A binder for this site has to satisfy two kinds of chemistry at once. The target, the GIY-YIG domain of UvrABC system protein C from Chlamydia trachomatis serovar A, presents greasy helical side chains beside a strand carrying aspartates. The first invite burial, while the second are costly to cover without polar partners.

Target sequence: SSPGVYLMKDSQGTVLYVGKAKNLRNRLSSYLQKKGDSRKRIPFLMKKTTDIDTIVVSNETEAILLENNLIKKYQPRYNV

Starting antibody Fv: VH: QVQLQQSDAELVKPGASVKISCKASGYDITKSILHWVKQKPEQGLEWIGYIYPIVDIIKYNEKFKGKATLTADKSSSTAYMQLNSLTSEDSAVYFCKMSSRGYWGQGTTLTVSS VL: DIVMTQSQKFMSTSLGNRVSVTCKASQNVFSSVAWFQQKPGQSPKTLIYSATYRASGVPDRFTGSGSGTDFTLTINNVQSEDLAEYFCQQKGLEPLTFGGGTKLEIK

Every structure and binding outcome here is a model's prediction, with no experiment behind it. A script chooses the substitutions, and each step is compared with the template, the best design so far. H: and L: mark the antibody's heavy and light chains, each numbered sequentially, while unprefixed residues belong to the target.

## Step 1: H:Tyr52 and H:Ser99

Q: In CDR-H2, H:Tyr52 rests against Ile55, Leu70 and Tyr74, hydrogen bonding to the last. In CDR-H3, H:Ser99 hydrogen bonds to Asp53. How do H:Tyr52Lys and H:Ser99Thr together affect predicted binding?

A: Very negatively, most likely. The model cannot place the variant reliably. Putting a charge in a hydrophobic patch is a plausible cause, though the pairing leaves blame uncertain.

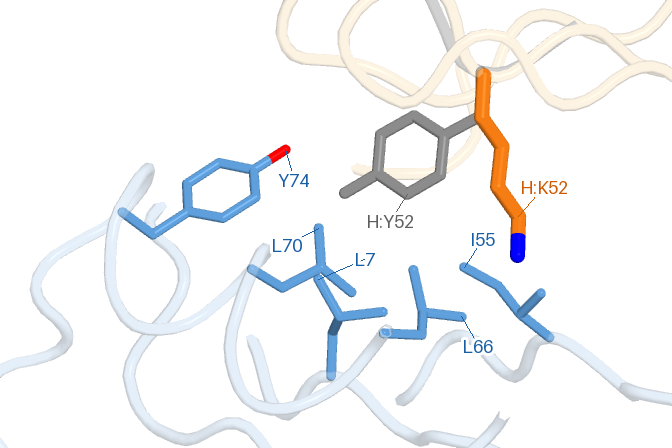
H:Tyr52Lys, overlaid on the template's pose near Ile55, Leu70 and Tyr74, with the old side chain gray, the new one orange and target residues blue. Throughout, dashed lines are the polar contacts of just the one model drawn; the description keeps to bonds found in a majority of the models.

## Step 2: H:Ser100 and L:Phe30

Q: H:Ser100 in CDR-H3 only brushes Lys9, Gly13, Asp51 and Asp53, while L:Phe30 in CDR-L1 lies against Arg25 and Ser29. Is H:Ser100Thr with L:Phe30Val an improvement or a regression?

A: A predicted improvement, and both enter the template. The threonine meets Gly13, H:Ser99 gains a hydrogen bond to Lys9, and the valine just grazes the phenylalanine's partners. Threonine's extra methyl may tighten the fit, but neither substitution is tested alone.

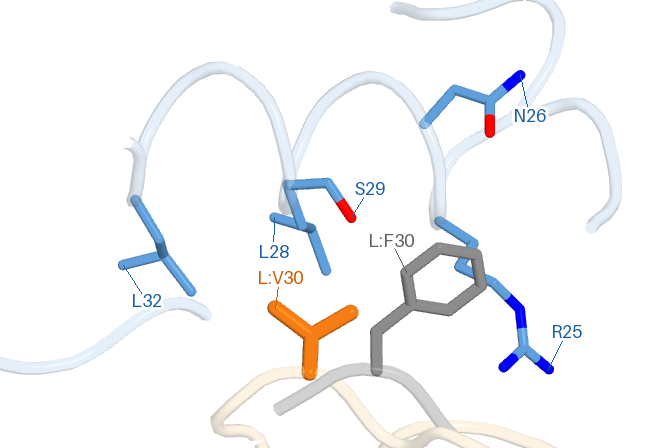
L:Phe30Val beside Arg25, Leu28, Ser29 and Leu32.

## Step 3: H:Lys31

Q: H:Lys31 in CDR-H1 hydrogen bonds to Tyr74 through its backbone. Does H:Lys31Val leave binding intact?

A: No, predicted binding suffers badly. The valine finds no stable contact, the antibody shifts, and H:Ser99 loses Lys9. Even a backbone bond can depend on the side chain: valine's branching close to the main chain may disturb the loop.

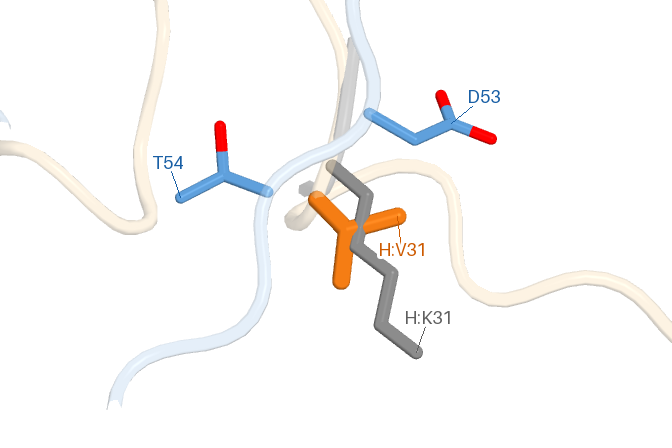
H:Lys31Val near Asp53 and Thr54, with the template overlaid on the new pose.

## Step 4: H:Arg101

Q: H:Arg101 in CDR-H3 skims the loop of Ser11, Gln12 and Gly13. What is the expected impact of H:Arg101Leu?

A: Positive, most likely, and it carries forward. Leucine settles against Gln12 and Gly13, H:Thr100 takes over the Lys9 bond from H:Ser99, and L:Val30 reaches Leu28. Glycine leaves the backbone exposed, which probably suits a compact nonpolar neighbor better than a long, charged one.

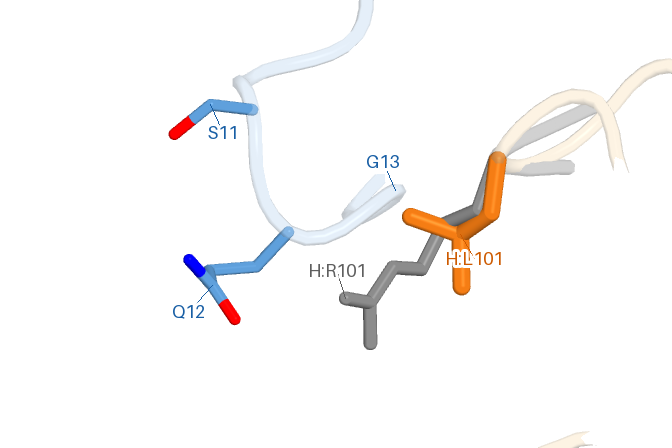
H:Arg101Leu beside Ser11, Gln12 and Gly13.

## Step 5: H:Leu101 and L:Lys91

Q: H:Leu101 covers Gln12 and Gly13, and L:Lys91 in CDR-L3 forms salt bridges with Asp51 and Asp53. Does H:Leu101Tyr with L:Lys91Tyr move binding forward or back?

A: Far back, by prediction, with no trustworthy docked structure. Tyrosine cannot replace lysine's charge beside the aspartates, although either substitution could be responsible.

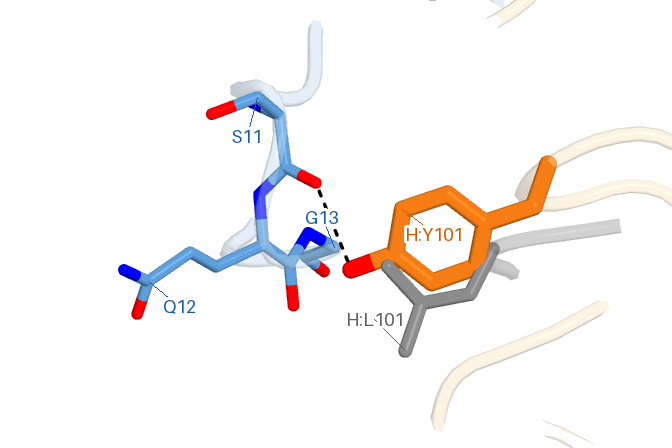
H:Leu101Tyr with Ser11, Gln12 and Gly13.

## Step 6: H:Tyr52 and L:Tyr53

Q: H:Tyr52 sits on Ile55, Leu70 and Tyr74, while L:Tyr53 in CDR-L2 touches Thr50 and hydrogen bonds to Lys35. Does binding survive H:Tyr52Lys with L:Tyr53Glu?

A: No, it is predicted to weaken greatly, and the placement is again uncertain. Suspicion falls on the lysine shared with step 1, but it has not been isolated.

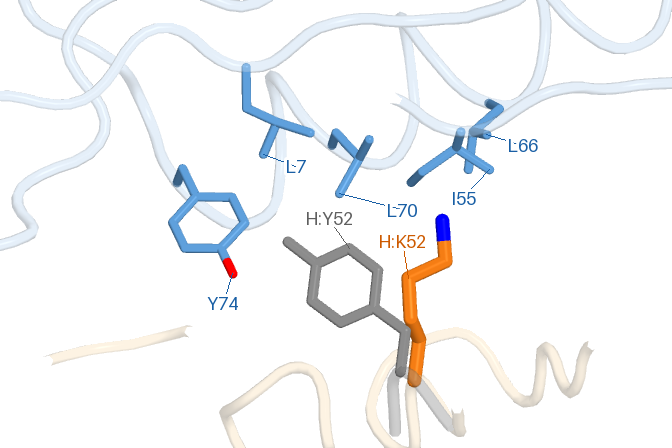
H:Tyr52Lys overlaid on the template's pose, among Leu7, Ile55, Leu66, Leu70 and Tyr74.

## Step 7: H:Leu101

Q: With H:Leu101 lying against Gln12 and Gly13, how does H:Leu101Tyr alone affect predicted binding?

A: Negatively, most likely. The ring keeps Gln12 but misses Gly13. H:Thr100 cedes Lys9 to H:Ser99, and H:Ile54 leaves Tyr74, though L:Tyr53 now leans on Lys35. Tyrosine may be too bulky to nestle against this loop.

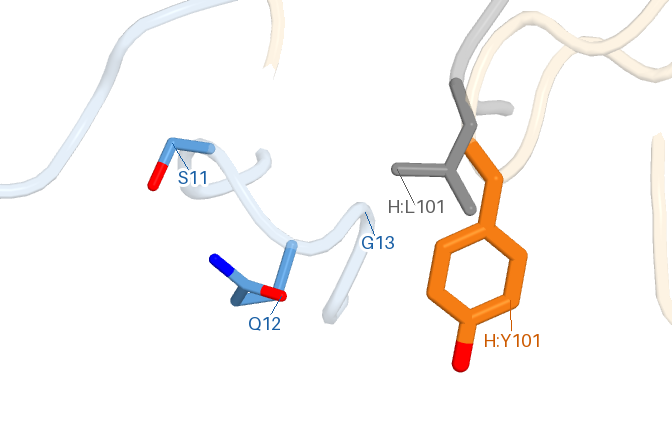
H:Leu101Tyr at the loop of Ser11, Gln12 and Gly13.

## Step 8: H:Thr100 and L:Leu93

Q: H:Thr100 hydrogen bonds to Lys9 and touches Gly13, whereas L:Leu93 in CDR-L3 hardly reaches Ser2. Is H:Thr100Leu with L:Leu93Ile a gain or a loss?

A: A large predicted loss. The isoleucine finds Arg25, but the new leucine only grazes Asp51 and Asp53. H:Leu101 loses Gly13, and L:Val30 loses Leu28 and Leu32. Removing a hydroxyl from such polar surroundings is a likely cause, though untested alone.

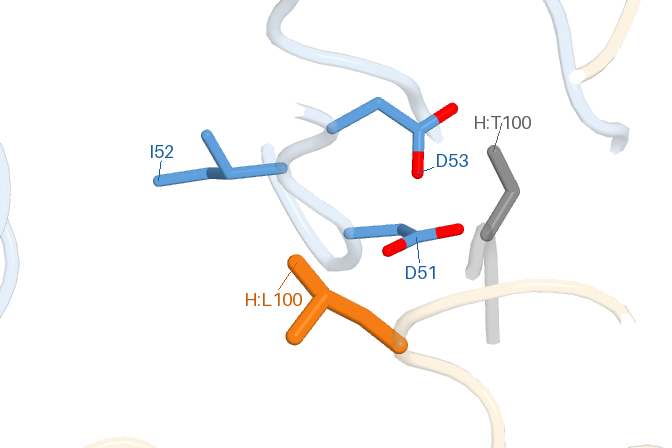
H:Thr100Leu near Asp51, Ile52 and Asp53, with the template overlaid on the new pose.

## Step 9: H:Ile57 and L:Ser50

Q: H:Ile57 in CDR-H2 contacts Leu66. L:Ser50 in CDR-L2 hydrogen bonds to Asp51 and the Thr50 backbone. Does H:Ile57Val with L:Ser50Ile preserve binding?

A: Yes, predicted binding is essentially unchanged, and the template stays. The valine makes only glancing contact with Ile55 and Leu66, while the isoleucine presses against Thr50 and Asp51. L:Tyr49 and H:Thr100 lose hydrogen bonds, and the H:Ser99 backbone gains one to Lys9. New packing may offset lost polar contacts.

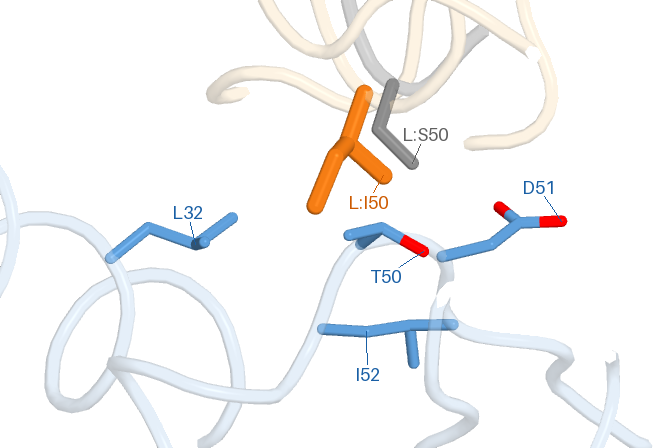
L:Ser50Ile beside Leu32, Thr50, Asp51 and Ile52.

## Step 10: H:Tyr52 and L:Tyr53

Q: H:Tyr52 spans Ile55, Leu70 and Tyr74, and L:Tyr53 engages Lys35 and Thr50. What effect is expected from H:Tyr52Leu with L:Tyr53Arg?

A: A negative one, most likely. Leucine scarcely reaches the helix-and-strand patch, and L:Val30 leaves Leu28. Arginine keeps Thr50 but drops the bond to Lys35, whose charge it shares. Either loss could matter.

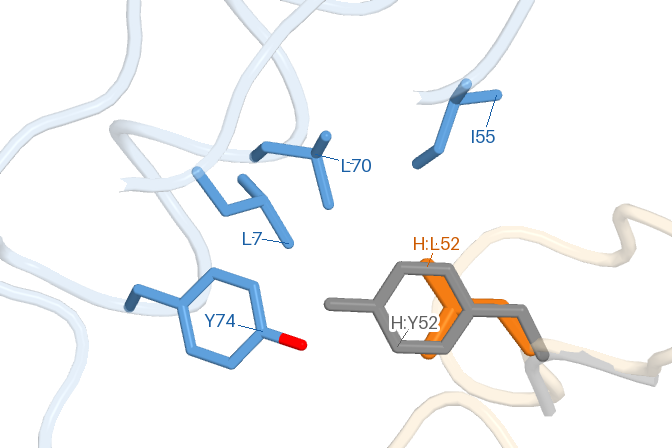
H:Tyr52Leu among Leu7, Ile55, Leu70 and Tyr74.

## Step 11: H:Val55 and H:Ser99

Q: H:Val55 in CDR-H2 nestles against Leu66 and Leu70, and H:Ser99 bonds to Asp53. Is H:Val55Tyr with H:Ser99Tyr better or worse than the template?

A: Far worse, by prediction, and no convincing complex emerges. Both substitutions put a large ring where a small residue sat, so crowding at either position is plausible.

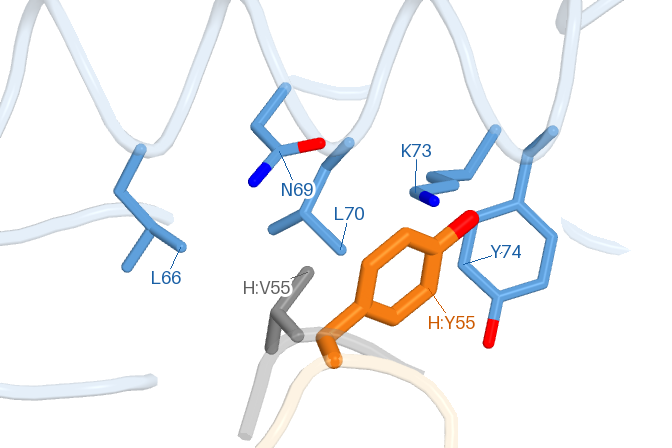
H:Val55Tyr overlaid on the template's pose, near Leu66, Asn69, Leu70, Lys73 and Tyr74.

## Step 12: H:Tyr52

Q: H:Tyr52 contacts Ile55 and Leu70 and hydrogen bonds to Tyr74. Does H:Tyr52Leu alone leave binding intact?

A: No, it impairs predicted binding. Leucine makes only faint contact with these residues and cannot form the hydrogen bond. Hydrophobicity alone seems insufficient without tyrosine's reach or hydroxyl. This substitution could account for step 10 by itself.

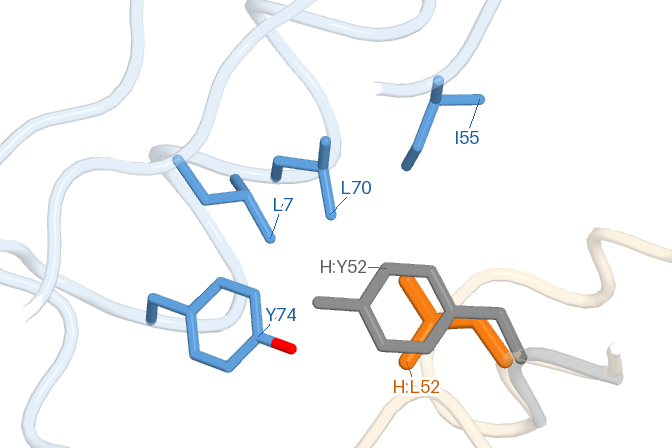
H:Tyr52Leu facing Leu7, Ile55, Leu70 and Tyr74.

## Step 13: L:Lys91

Q: L:Lys91 pairs its charge with Asp51 and Asp53. What is the predicted impact of L:Lys91Tyr alone?

A: Strongly negative, most likely. Tyrosine holds no lasting contact and the antibody moves, taking H:Thr100 off Lys9 and Gly13, and H:Leu101 off Gln12. The salt bridges appear to anchor the wider interface, and their removal would be enough to explain the large drop in step 5.

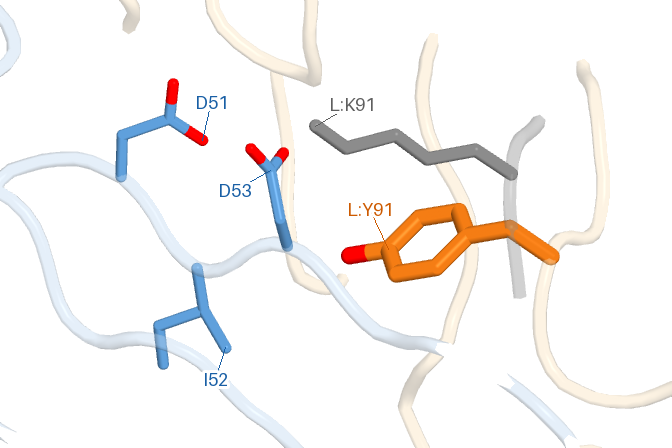
L:Lys91Tyr beside Asp51, Ile52 and Asp53.

## Step 14: L:Ser31 and L:Tyr49

Q: L:Ser31 in CDR-L1 brushes Leu32. The framework residue L:Tyr49 lies over Thr50 and Asp51, hydrogen bonding to Thr50. Is L:Ser31Asp with L:Tyr49Thr an improvement or a regression?

A: A large predicted regression, with the antibody's position left unresolved. Threonine is probably too short to replace the ring, and aspartate brings charge near a leucine. Their effects cannot be separated.

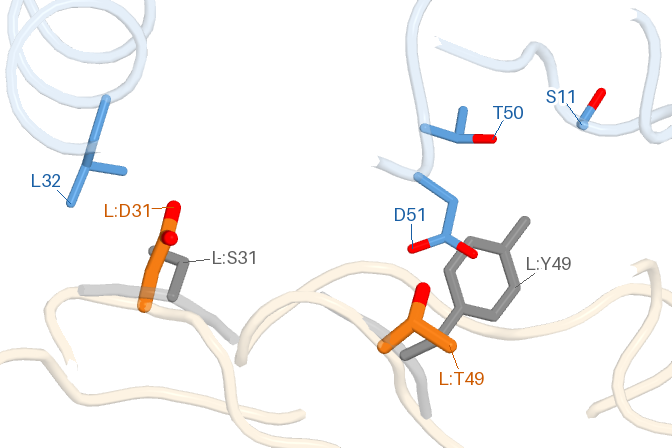
L:Tyr49Thr and L:Ser31Asp overlaid on the template's pose, near Ser11, Leu32, Thr50 and Asp51.

## Step 15: H:Lys31 and L:Asn28

Q: The H:Lys31 backbone bonds to Tyr74, while L:Asn28 in CDR-L1 only skims Arg25. Does binding hold up under H:Lys31Met with L:Asn28Glu?

A: Yes, it is predicted to improve, and both join the template. Methionine keeps the backbone bond and adds packing against Tyr74, although H:Ile54 loses that contact. Like lysine and unlike valine, it is unbranched, which may suit the loop. The glutamate's backbone bonds to Arg25, with no salt bridge seen. Either substitution could supply the gain.

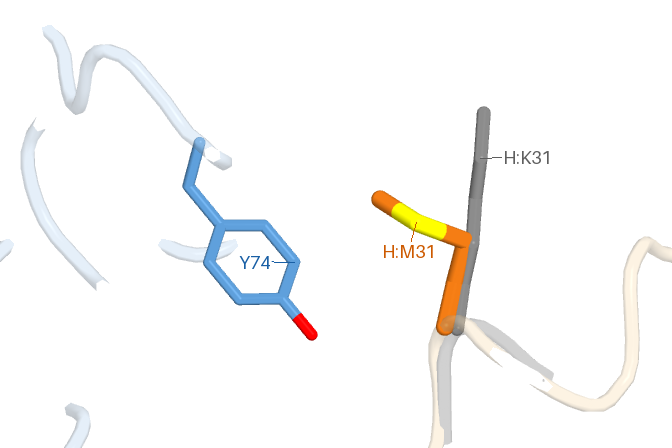
H:Lys31Met beside Tyr74.

## Step 16: H:Leu101

Q: H:Leu101 still covers Gln12 and Gly13. How does H:Leu101Tyr affect predicted binding on the updated template?

A: Very negatively, most likely. As in step 7, the ring keeps only Gln12, and Lys9 switches from H:Thr100 to H:Ser99. L:Lys91 also loses a hydrogen bond to the Ile52 backbone. Bulk again seems the problem, though the contacts do not clearly explain the larger penalty.

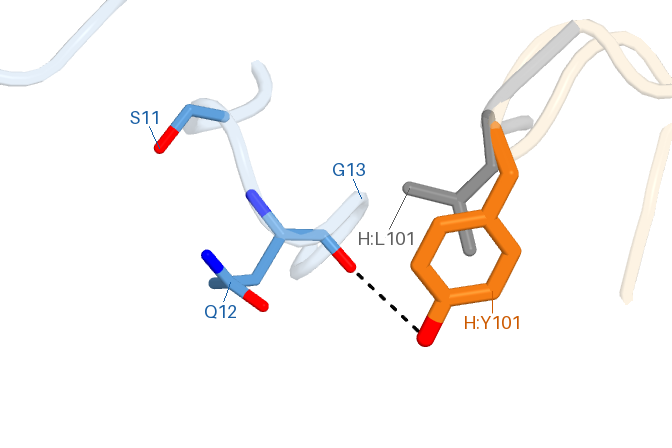
H:Leu101Tyr next to Ser11, Gln12 and Gly13.

## What this target wants

The best design comes from step 15 and carries H:Lys31Met, H:Ser100Thr, H:Arg101Leu, L:Asn28Glu and L:Phe30Val. Its interface is modelled confidently, and its predicted binding is far better than the starting antibody's.

Final design: VH: QVQLQQSDAELVKPGASVKISCKASGYDITMSILHWVKQKPEQGLEWIGYIYPIVDIIKYNEKFKGKATLTADKSSSTAYMQLNSLTSEDSAVYFCKMSTLGYWGQGTTLTVSS VL: DIVMTQSQKFMSTSLGNRVSVTCKASQEVVSSVAWFQQKPGQSPKTLIYSATYRASGVPDRFTGSGSGTDFTLTINNVQSEDLAEYFCQQKGLEPLTFGGGTKLEIK

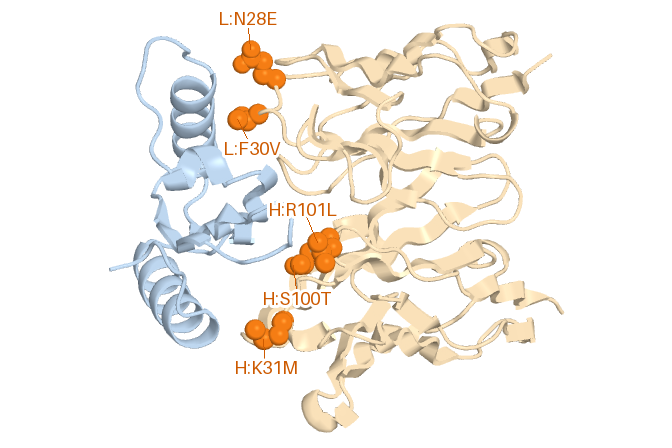
The final complex, with the target pale blue, the antibody pale orange and side chains that differ from the start as orange spheres.

The predictions favor a positive charge at L:91 facing Asp51 and Asp53, tyrosine at H:52 against Ile55, Leu70 and Tyr74, and leucine at H:101 over Gln12 and Gly13. Single substitutions support each choice. At H:31 they favor a long, unbranched side chain that preserves the backbone bond to Tyr74.

With evidence only from paired substitutions, they also favor small hydroxyl residues at H:99 and H:100 for Asp53 and Lys9, compact hydrophobic residues at H:55 and L:30 for the helical leucines, glutamate at L:28 near Arg25, and tyrosine at L:49 over Thr50. H:57 and L:50 appear more forgiving.

The models suggest avoiding tyrosine at L:91 or H:101, valine at H:31, and leucine or, less certainly, lysine at H:52. Overall, they favor polar partners for the charged strand residues and nonpolar side chains sized to fit the surfaces around them.